The target was a MarR-family DNA-binding transcriptional regulator from Hyphomicrobiales.

Target sequence: MAPDDLRSEAVLMLVEAAKLCRALLGIELAEIGIHPGQDKLLRALYGNGEHSPSSLSKELRVRPPTVSKMLERLEAGGLIERDSHRSDHRRSIVRLSRDGEATLDAIDAVWKRLAEIATRDFSPETLRSAAAILGQMEENLATALHRLR

Starting minibinder sequence: MTEEEVKKLSPEELKEEIELLIDSLEAFFFVAGDPELYQKLLQFGYSFNAKARKIKDPEEFRKYVLENIKKLQKVEKELDKLQAKYFLGEEQ

The predicted pose of the binder on its target:
């Protein structure tokens, strides 16, 4: 097989693997009541630091109106809490509730299971090689995309 | 953003608003309601940003944003619709 054919095949396989990964992730998140995107928002709230709708918009690279609606739904579901800013709601501190932390644990379990499925029967050496290869491909693609920007 | 907002934002704030819009557009390239529309939005965003980042004078930058304000507003509107569909499950 010619080297150019192998290059194209590898890229096509990456695309198909990513599609399958996303499909399975969406199914598993739905099983625990999490809509796509909410997992990233809840993870961004984990740990230290104070989060506001504005800072979350920048961190997640999501338009402010959408972040505001996402937060409203998560608050209604009891997964986040706001500490009111007396003079400006936009500066409210957003944090995970106890149920939100438990939900994030469930999200982590989904990702762990997905990883185990995708890397089934990989040796430690194969895992290291896969990480290096995928990391290099990501860097190459990110560089190319950044230059178009 | 409105023309009035563009005129009154500080140079720093205006740059941040443009960067957030372009970042948001780029980060969302996998949502496929209409591949042709998304491709046009992304193509415009990249071409606009490539020229915008070469403008060092804040007043020239502001003028360039204003010259493109209708197209930027279209990007914002369509991106908000796409993100609402993806992140919120809104179809209408």
């Amino acid at each position: 097989m010619a080297p150019d054919d192998l290059r194209s095949e590898a890229v096509l396989m990456l695309v198909e693997a990513a599609k399958l990964c996303r499909a399975l992730l969406g199914i598993e998140l739905a099983e625990i009541g999490i809509h796509p995107g909410q997992d990233k928002l809840l993870r961004a709230l984990y740990g230290n630091g104070e989060h506001s709708p504005s800072s979350l918009s920048k961190e997640l690279r999501v338009r402010p109106p959408t972040v505001s609606k996402m937060l409203e739904r998560l608050e209604a579901g009891g997964l986040i809490e706001r500490d009111s800013h007396r003079s400006d709601h936009r500066r409210s501190i957003v944090r995970l509730s106890r149920d939100g932390e438990a939900t994030l644990d469930a999200i982590d379990a989904v990702w762990k299971r997905l990883a185990e499925i995708a890397t089934r029967d990989f040796s430690p050496e194969t895992l290291r090689s896969a990480a290096a290869i995928l990391g290099q491909m990501e860097e190459n693609l990110a560089t190319a995309l950044h230059r178009l920007r | 953003m409105t023309e009035e907002e563009v005129k009154k934002l500080s140079p720093e704030e205006l740059k941040e608003e443009i960067e957030l819009l372009i970042d948001s557009l780029e980060a969302f390239f996998f949502v496929a309601g209409d591949p042709e529309l998304y491709q046009k939005l992304l193509q415009f965003g990249y071409s606009f940003n490539a020229k915008a980042r070469k403008i060092k004078d804040p007043e020239e930058f502001r003028k360039y944003v204003l010259e493109n304000i209708k197209k930027l507003q279209k990007v914002e509107k369509e991106l908000d619709k796409l993100q609402a569909k993806y992140f919120l499950g809104e179809e209408q």

Every structure and change in binding described here was predicted, not measured.

The first round tried Q83E in the binder's fourth helix, and predicted binding worsened. Gln83 had rested against the target's Val62, Arg63 and Thr66 and hydrogen-bonded to the Arg63 backbone. The variant could not be placed reliably, leaving no contacts to explain the loss, and the starting design remained the incumbent.

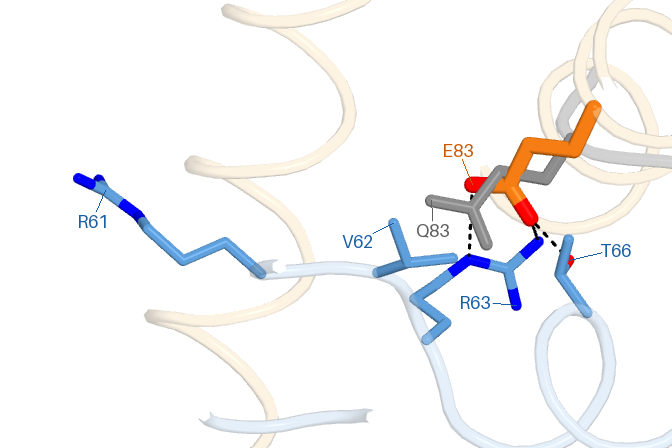
Q83E, with the old side chain in gray, the new one in orange, and target residues Arg61, Val62, Arg63 and Thr66 in blue. Only one of the repeated predictions is pictured each time, with dashes for its possible hydrogen bonds; the text follows the consensus of the predictions, so the two can differ.

Judged against the incumbent, E16Y, F87L and L88Q together conferred greatly diminished predicted binding, with no dependable pose. Glu16, in the second helix, had formed a salt bridge with target Lys58. In the fourth, Phe87 had covered the target's Gly37, Val62, Thr66 and Met70, and Leu88 had lain against Lys69, Met70 and Arg73. Losing the charge pair, the hydrophobic bulk or both could have been responsible.

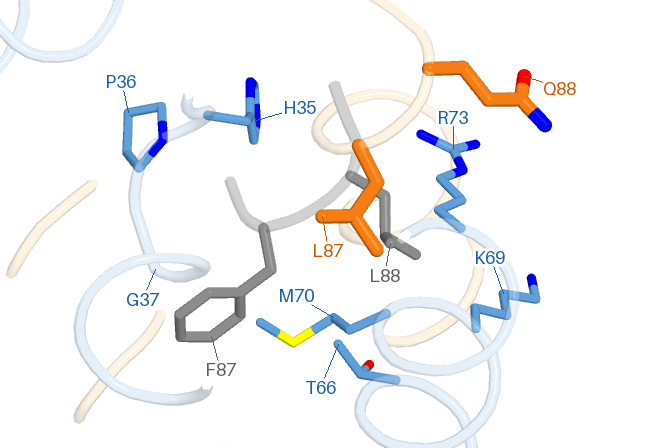
F87L and L88Q laid onto the earlier pose, near target Gly37, Thr66, Lys69, Met70 and Arg73.

Following E19W, D80M and K85L, modelled binding was sharply reduced and the binder's placement became uncertain. Its Glu19 had only grazed target Arg149, and its Lys85 had no steady partner, but Asp80 in the fourth helix had paired with target Arg63. Methionine cannot make that salt bridge, a plausible cause that this round did not isolate.

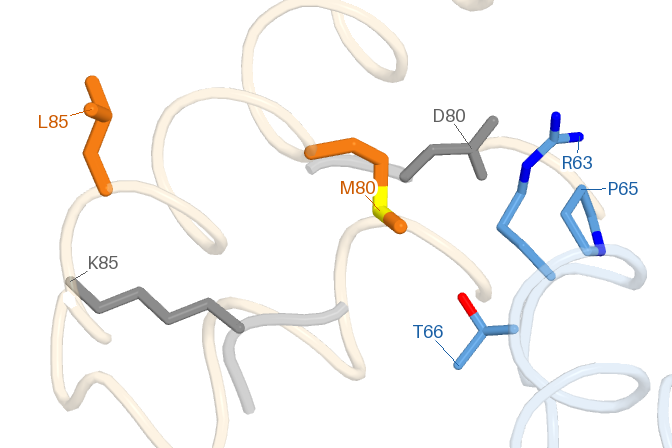
D80M and K85L laid onto the earlier pose, with target Arg63, Pro65 and Thr66.

For A27I, in the second helix, the computed verdict was steady binding. Isoleucine leaned on target Arg61 as alanine had, while binder Ile22 and Ser24 lost their packing against target Arg149 and Arg63, respectively. The site apparently had room for a branched side chain without rewarding it, and the replacement was not kept.

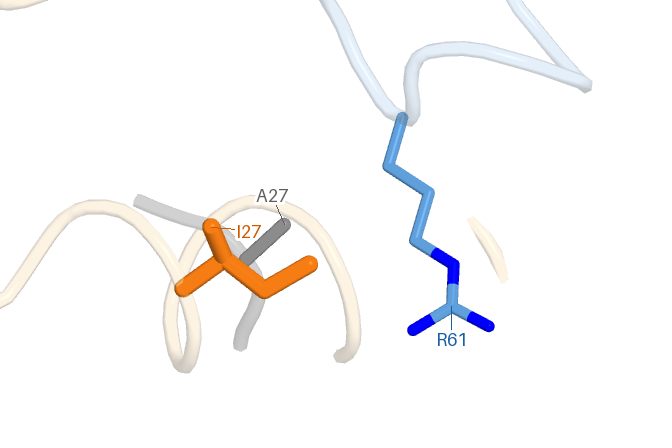
A27I beside target Arg61.

Compared with the incumbent, I22K and N49D conferred essentially no change in predicted binding. Ile22 in the second helix and Asn49 in the third had both touched target Arg149; the lysine found no lasting contact and the aspartate only brushed it. Binder Arg53 also lost its hydrogen bond to the Arg149 backbone, while binder Leu21 reached target Arg63. The lost contacts seemed dispensable or compensated, and the incumbent stayed.

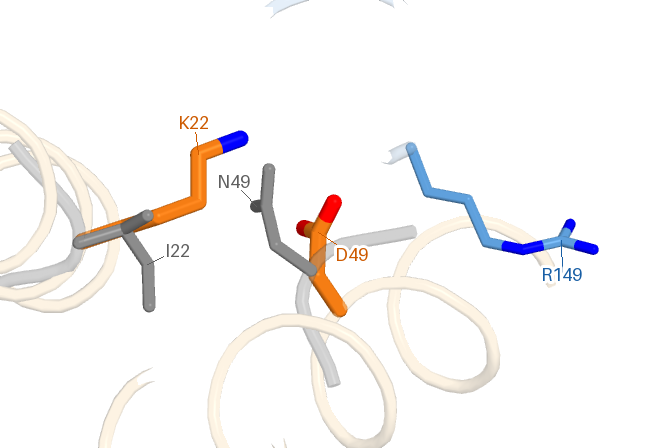
N49D and I22K around target Arg149.

After L79S and L88F in the fourth helix, modelled binding was about the same, and neither was retained. Serine gave up most of leucine's contact with target Arg63. Phe88 still met the target's Lys69, Met70 and Arg73 and added Thr66, but the backbone hydrogen bond to Arg73 disappeared. With binder Asp23 gaining a salt bridge to target Arg61, the gains and losses may have cancelled.

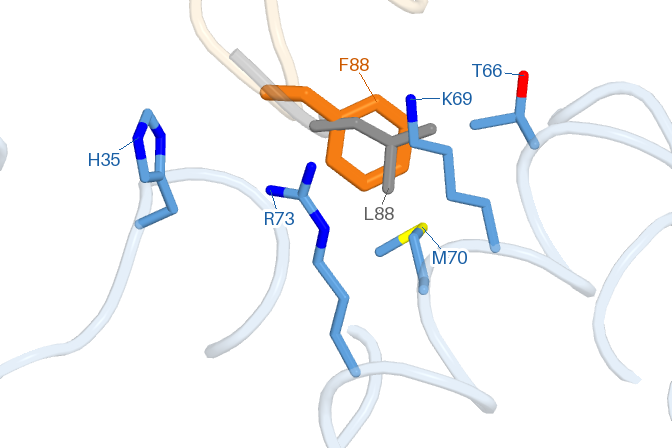
L88F among target His35, Thr66, Lys69, Met70 and Arg73.

The predicted verdict on L20Q and A50R was improved binding. In the second helix, Leu20 had touched target Pro64, whereas Gln20 lay against Lys58. In the third, Ala50 had scarcely reached target Arg149, but the long Arg50 donated a hydrogen bond to the backbone of target Leu148. Binder Glu19 also gained a salt bridge to Arg149. The added polar contacts may have helped, although neither replacement was tested alone. Both entered the incumbent.

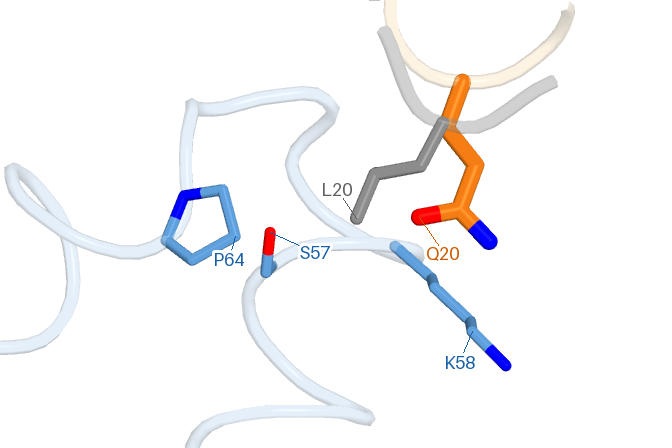
L20Q with target Ser57, Lys58 and Pro64.

Judged against this new incumbent, R53I conferred improved predicted binding and was carried forward. Arg53, in the third helix, had lain along target Arg149 and hydrogen-bonded to its backbone; isoleucine hardly touched it. Elsewhere, binder Phe28 met target Val62 and the Glu19 salt bridge lapsed. The contacts did not readily explain the gain, though removing a positive charge beside Arg149 may have relieved repulsion.

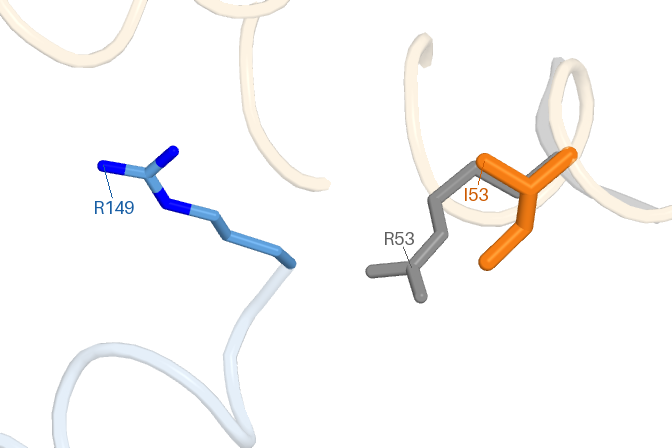
R53I beside target Arg149.

Following Q20Y, Y46V and E76Y, computed binding was greatly reduced, and no reliable complex emerged. Gln20 had contacted target Lys58, Tyr46 in the third helix had covered target Leu148 and Arg149, and Glu76 in the fourth had formed a salt bridge with target Arg63. Valine's shorter reach and the missing carboxylate were both plausible costs, inseparable here from the new ring at position 20.

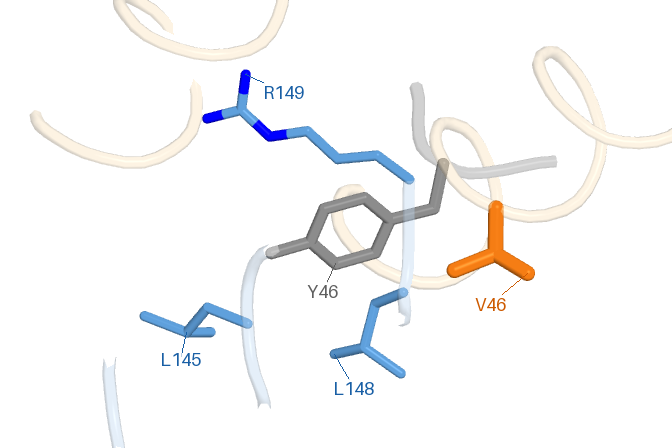
Y46V laid onto the earlier pose, with target Leu145, Leu148 and Arg149.

For Y46M and Y86S, the verdict was much worse predicted binding, again without a trustworthy pose. Tyr46 had sat against target Leu148 and Arg149, and Tyr86, in the fourth helix, against target Pro36. Aromatic rings offer broad faces to arginine and proline, so either loss could have mattered.

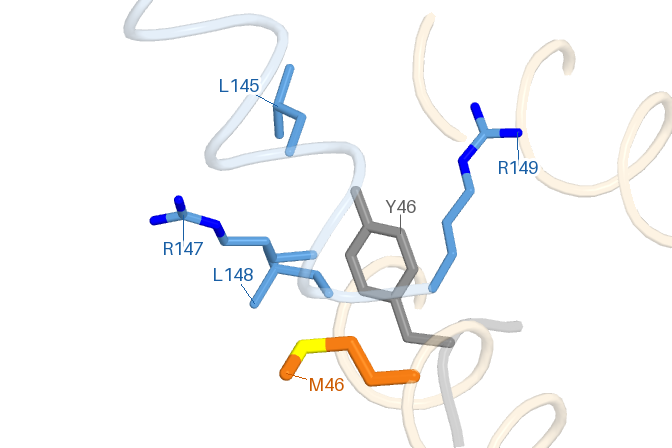
Y46M laid onto the earlier pose, near target Leu145, Arg147, Leu148 and Arg149.

Tried again on the current incumbent, Q83E conferred greatly diminished predicted binding. This time the glutamate could be placed: it kept glutamine's contacts with the target's Val62, Arg63 and Thr66 and added a hydrogen bond to Thr66, which did not explain the decline. The cost may have lain in shifts elsewhere, including the loss of binder Ser24's hydrogen bond to the target Arg61 backbone and of binder Phe28's contact with Val62.

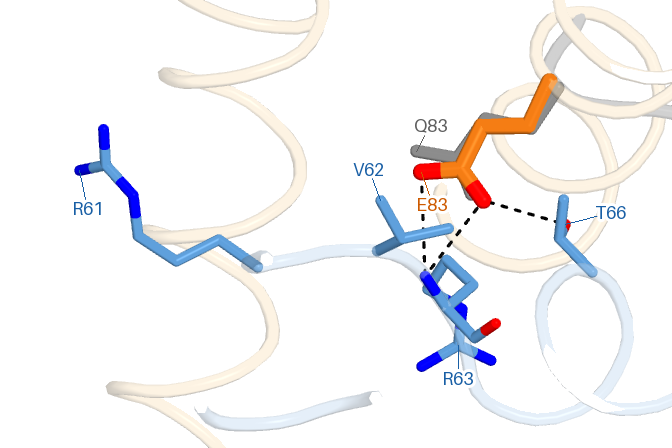
Q83E with target Arg61, Val62, Arg63 and Thr66.

Following S24A in the second helix, modelled binding was also sharply reduced. Lacking a hydroxyl, alanine lost the hydrogen bond to the target Arg61 backbone and only skimmed Arg61 and Arg63, while binder Phe28 left target Val62. In this setting, a polar contact seemed to have been surrendered with no packing in return.

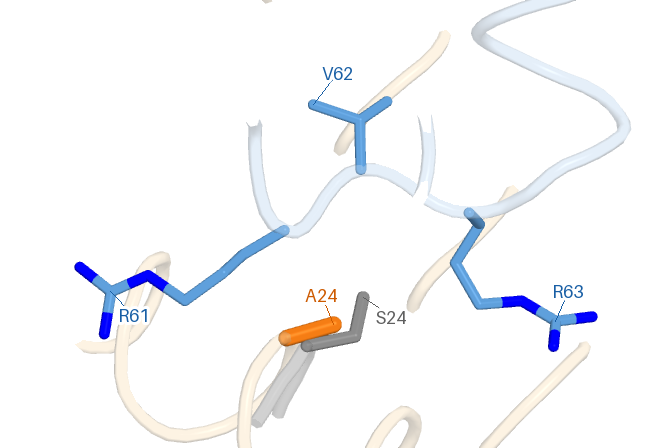
S24A near target Arg61, Val62 and Arg63.

The next round combined S24A, N49W and Q83E, and the predicted verdict was improved binding. Ala24 now nestled against target Val62 and Arg63, Glu83 again added its hydrogen bond to target Thr66, and Trp49, like the asparagine before it, only grazed target Arg149. The binder also gained a hydrogen bond from Gln20 to target Ser57, and packing from Leu21 and Phe30 onto target Arg63 and Leu145, respectively.

Two of these replacements had been very damaging alone, so the effects were not simply their single outcomes repeated. The binder may have settled differently, letting alanine pack where it previously could not. N49W was never tried alone and could not be given the credit. All three were carried forward.

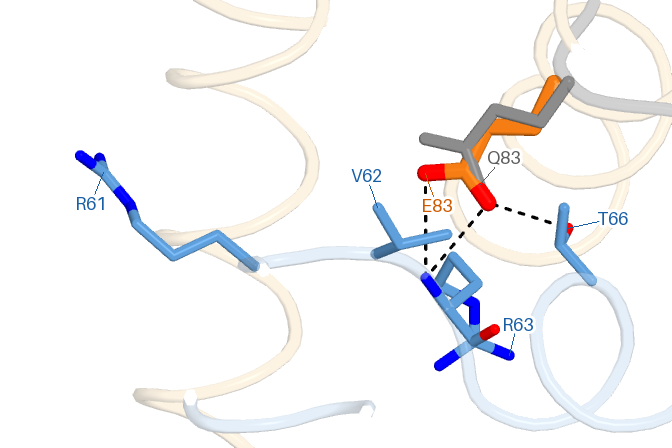
Q83E alongside target Arg61, Val62, Arg63 and Thr66.

Against that incumbent, D23E and D80N conferred far weaker predicted binding and left the pose unresolved. Asp23, in the second helix, had linked two parts of the target, through a backbone hydrogen bond to Arg61 and a salt bridge with Arg149, while Asp80 had paired with target Arg63. Lengthening one acid may have spoiled its geometry, and neutralizing the other ruled out its salt bridge.

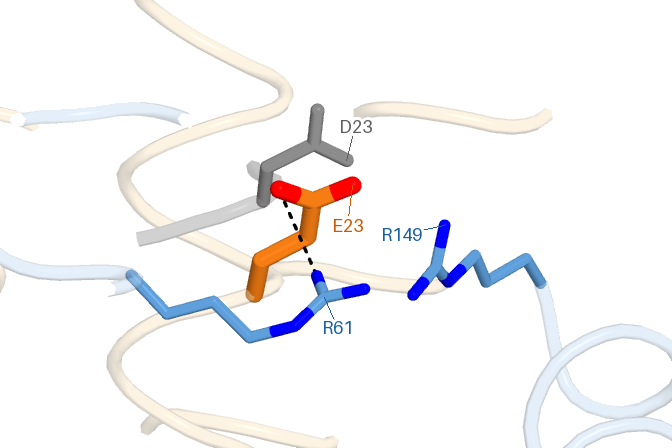
D23E with target Arg61 and Arg149.

Following K70E in the binder's fourth helix, computed binding was greatly reduced. Neither lysine nor glutamate made steady contact with the target, yet binder Ala27, Tyr46 and Phe87 lost their respective contacts with target Arg61, Leu148 and Met70. The effect was presumably indirect, its mechanism was unclear, and the replacement was dropped.

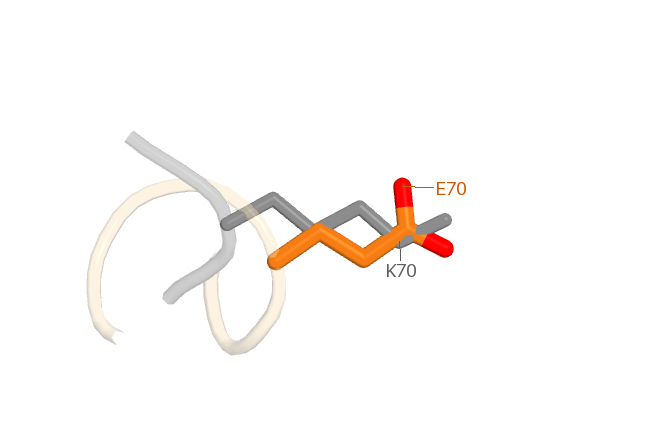
K70E, with no target residue close enough to be drawn.

The best design came from round thirteen and carried L20Q, S24A, N49W, A50R, R53I and Q83E. It was predicted to bind far better than the starting design, with a confidently modelled interface.

Final sequence: MTEEEVKKLSPEELKEEIEQLIDALEAFFFVAGDPELYQKLLQFGYSFWRKAIKIKDPEEFRKYVLENIKKLQKVEKELDKLEAKYFLGEEQ

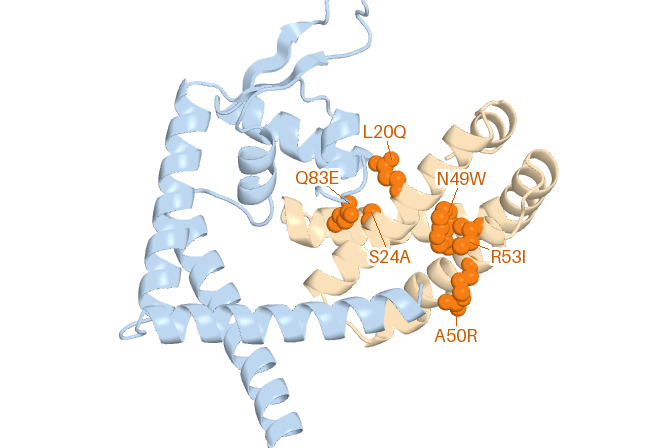
The final complex, with the target in pale blue, the binder in pale orange and the side chains that differ from the start as orange spheres.

Overall, the predictions favored a binder that met this target's basic residues with well-placed acids: Glu76 and Asp80 at Arg63, Asp23 and Glu26 around Arg61 and Arg149, Glu16 at Lys58, and Glu90 at Lys69 and Arg73. Large aromatic or hydrophobic binder residues supplied the packing, with Tyr46 on target Leu148 and Arg149, Tyr86 on Pro36, and Phe87 and Leu88 around Met70. The models also preferred uncharged isoleucine to arginine at binder position 53, and the hydrogen-bonding Gln20 and Arg50 as a pair. Binder positions 22, 27, 49 and 79 tolerated the replacements tried, as position 88 did phenylalanine.

The predictions disfavored every combination that removed an acid facing target Arg63 or an aromatic ring from binder positions 46, 86 or 87. Adding negative charge was no general remedy, since K70E and Q83E each hurt alone. Small Ala24 and acidic Glu83 were favored only together and alongside Trp49, so those three were best treated as a set.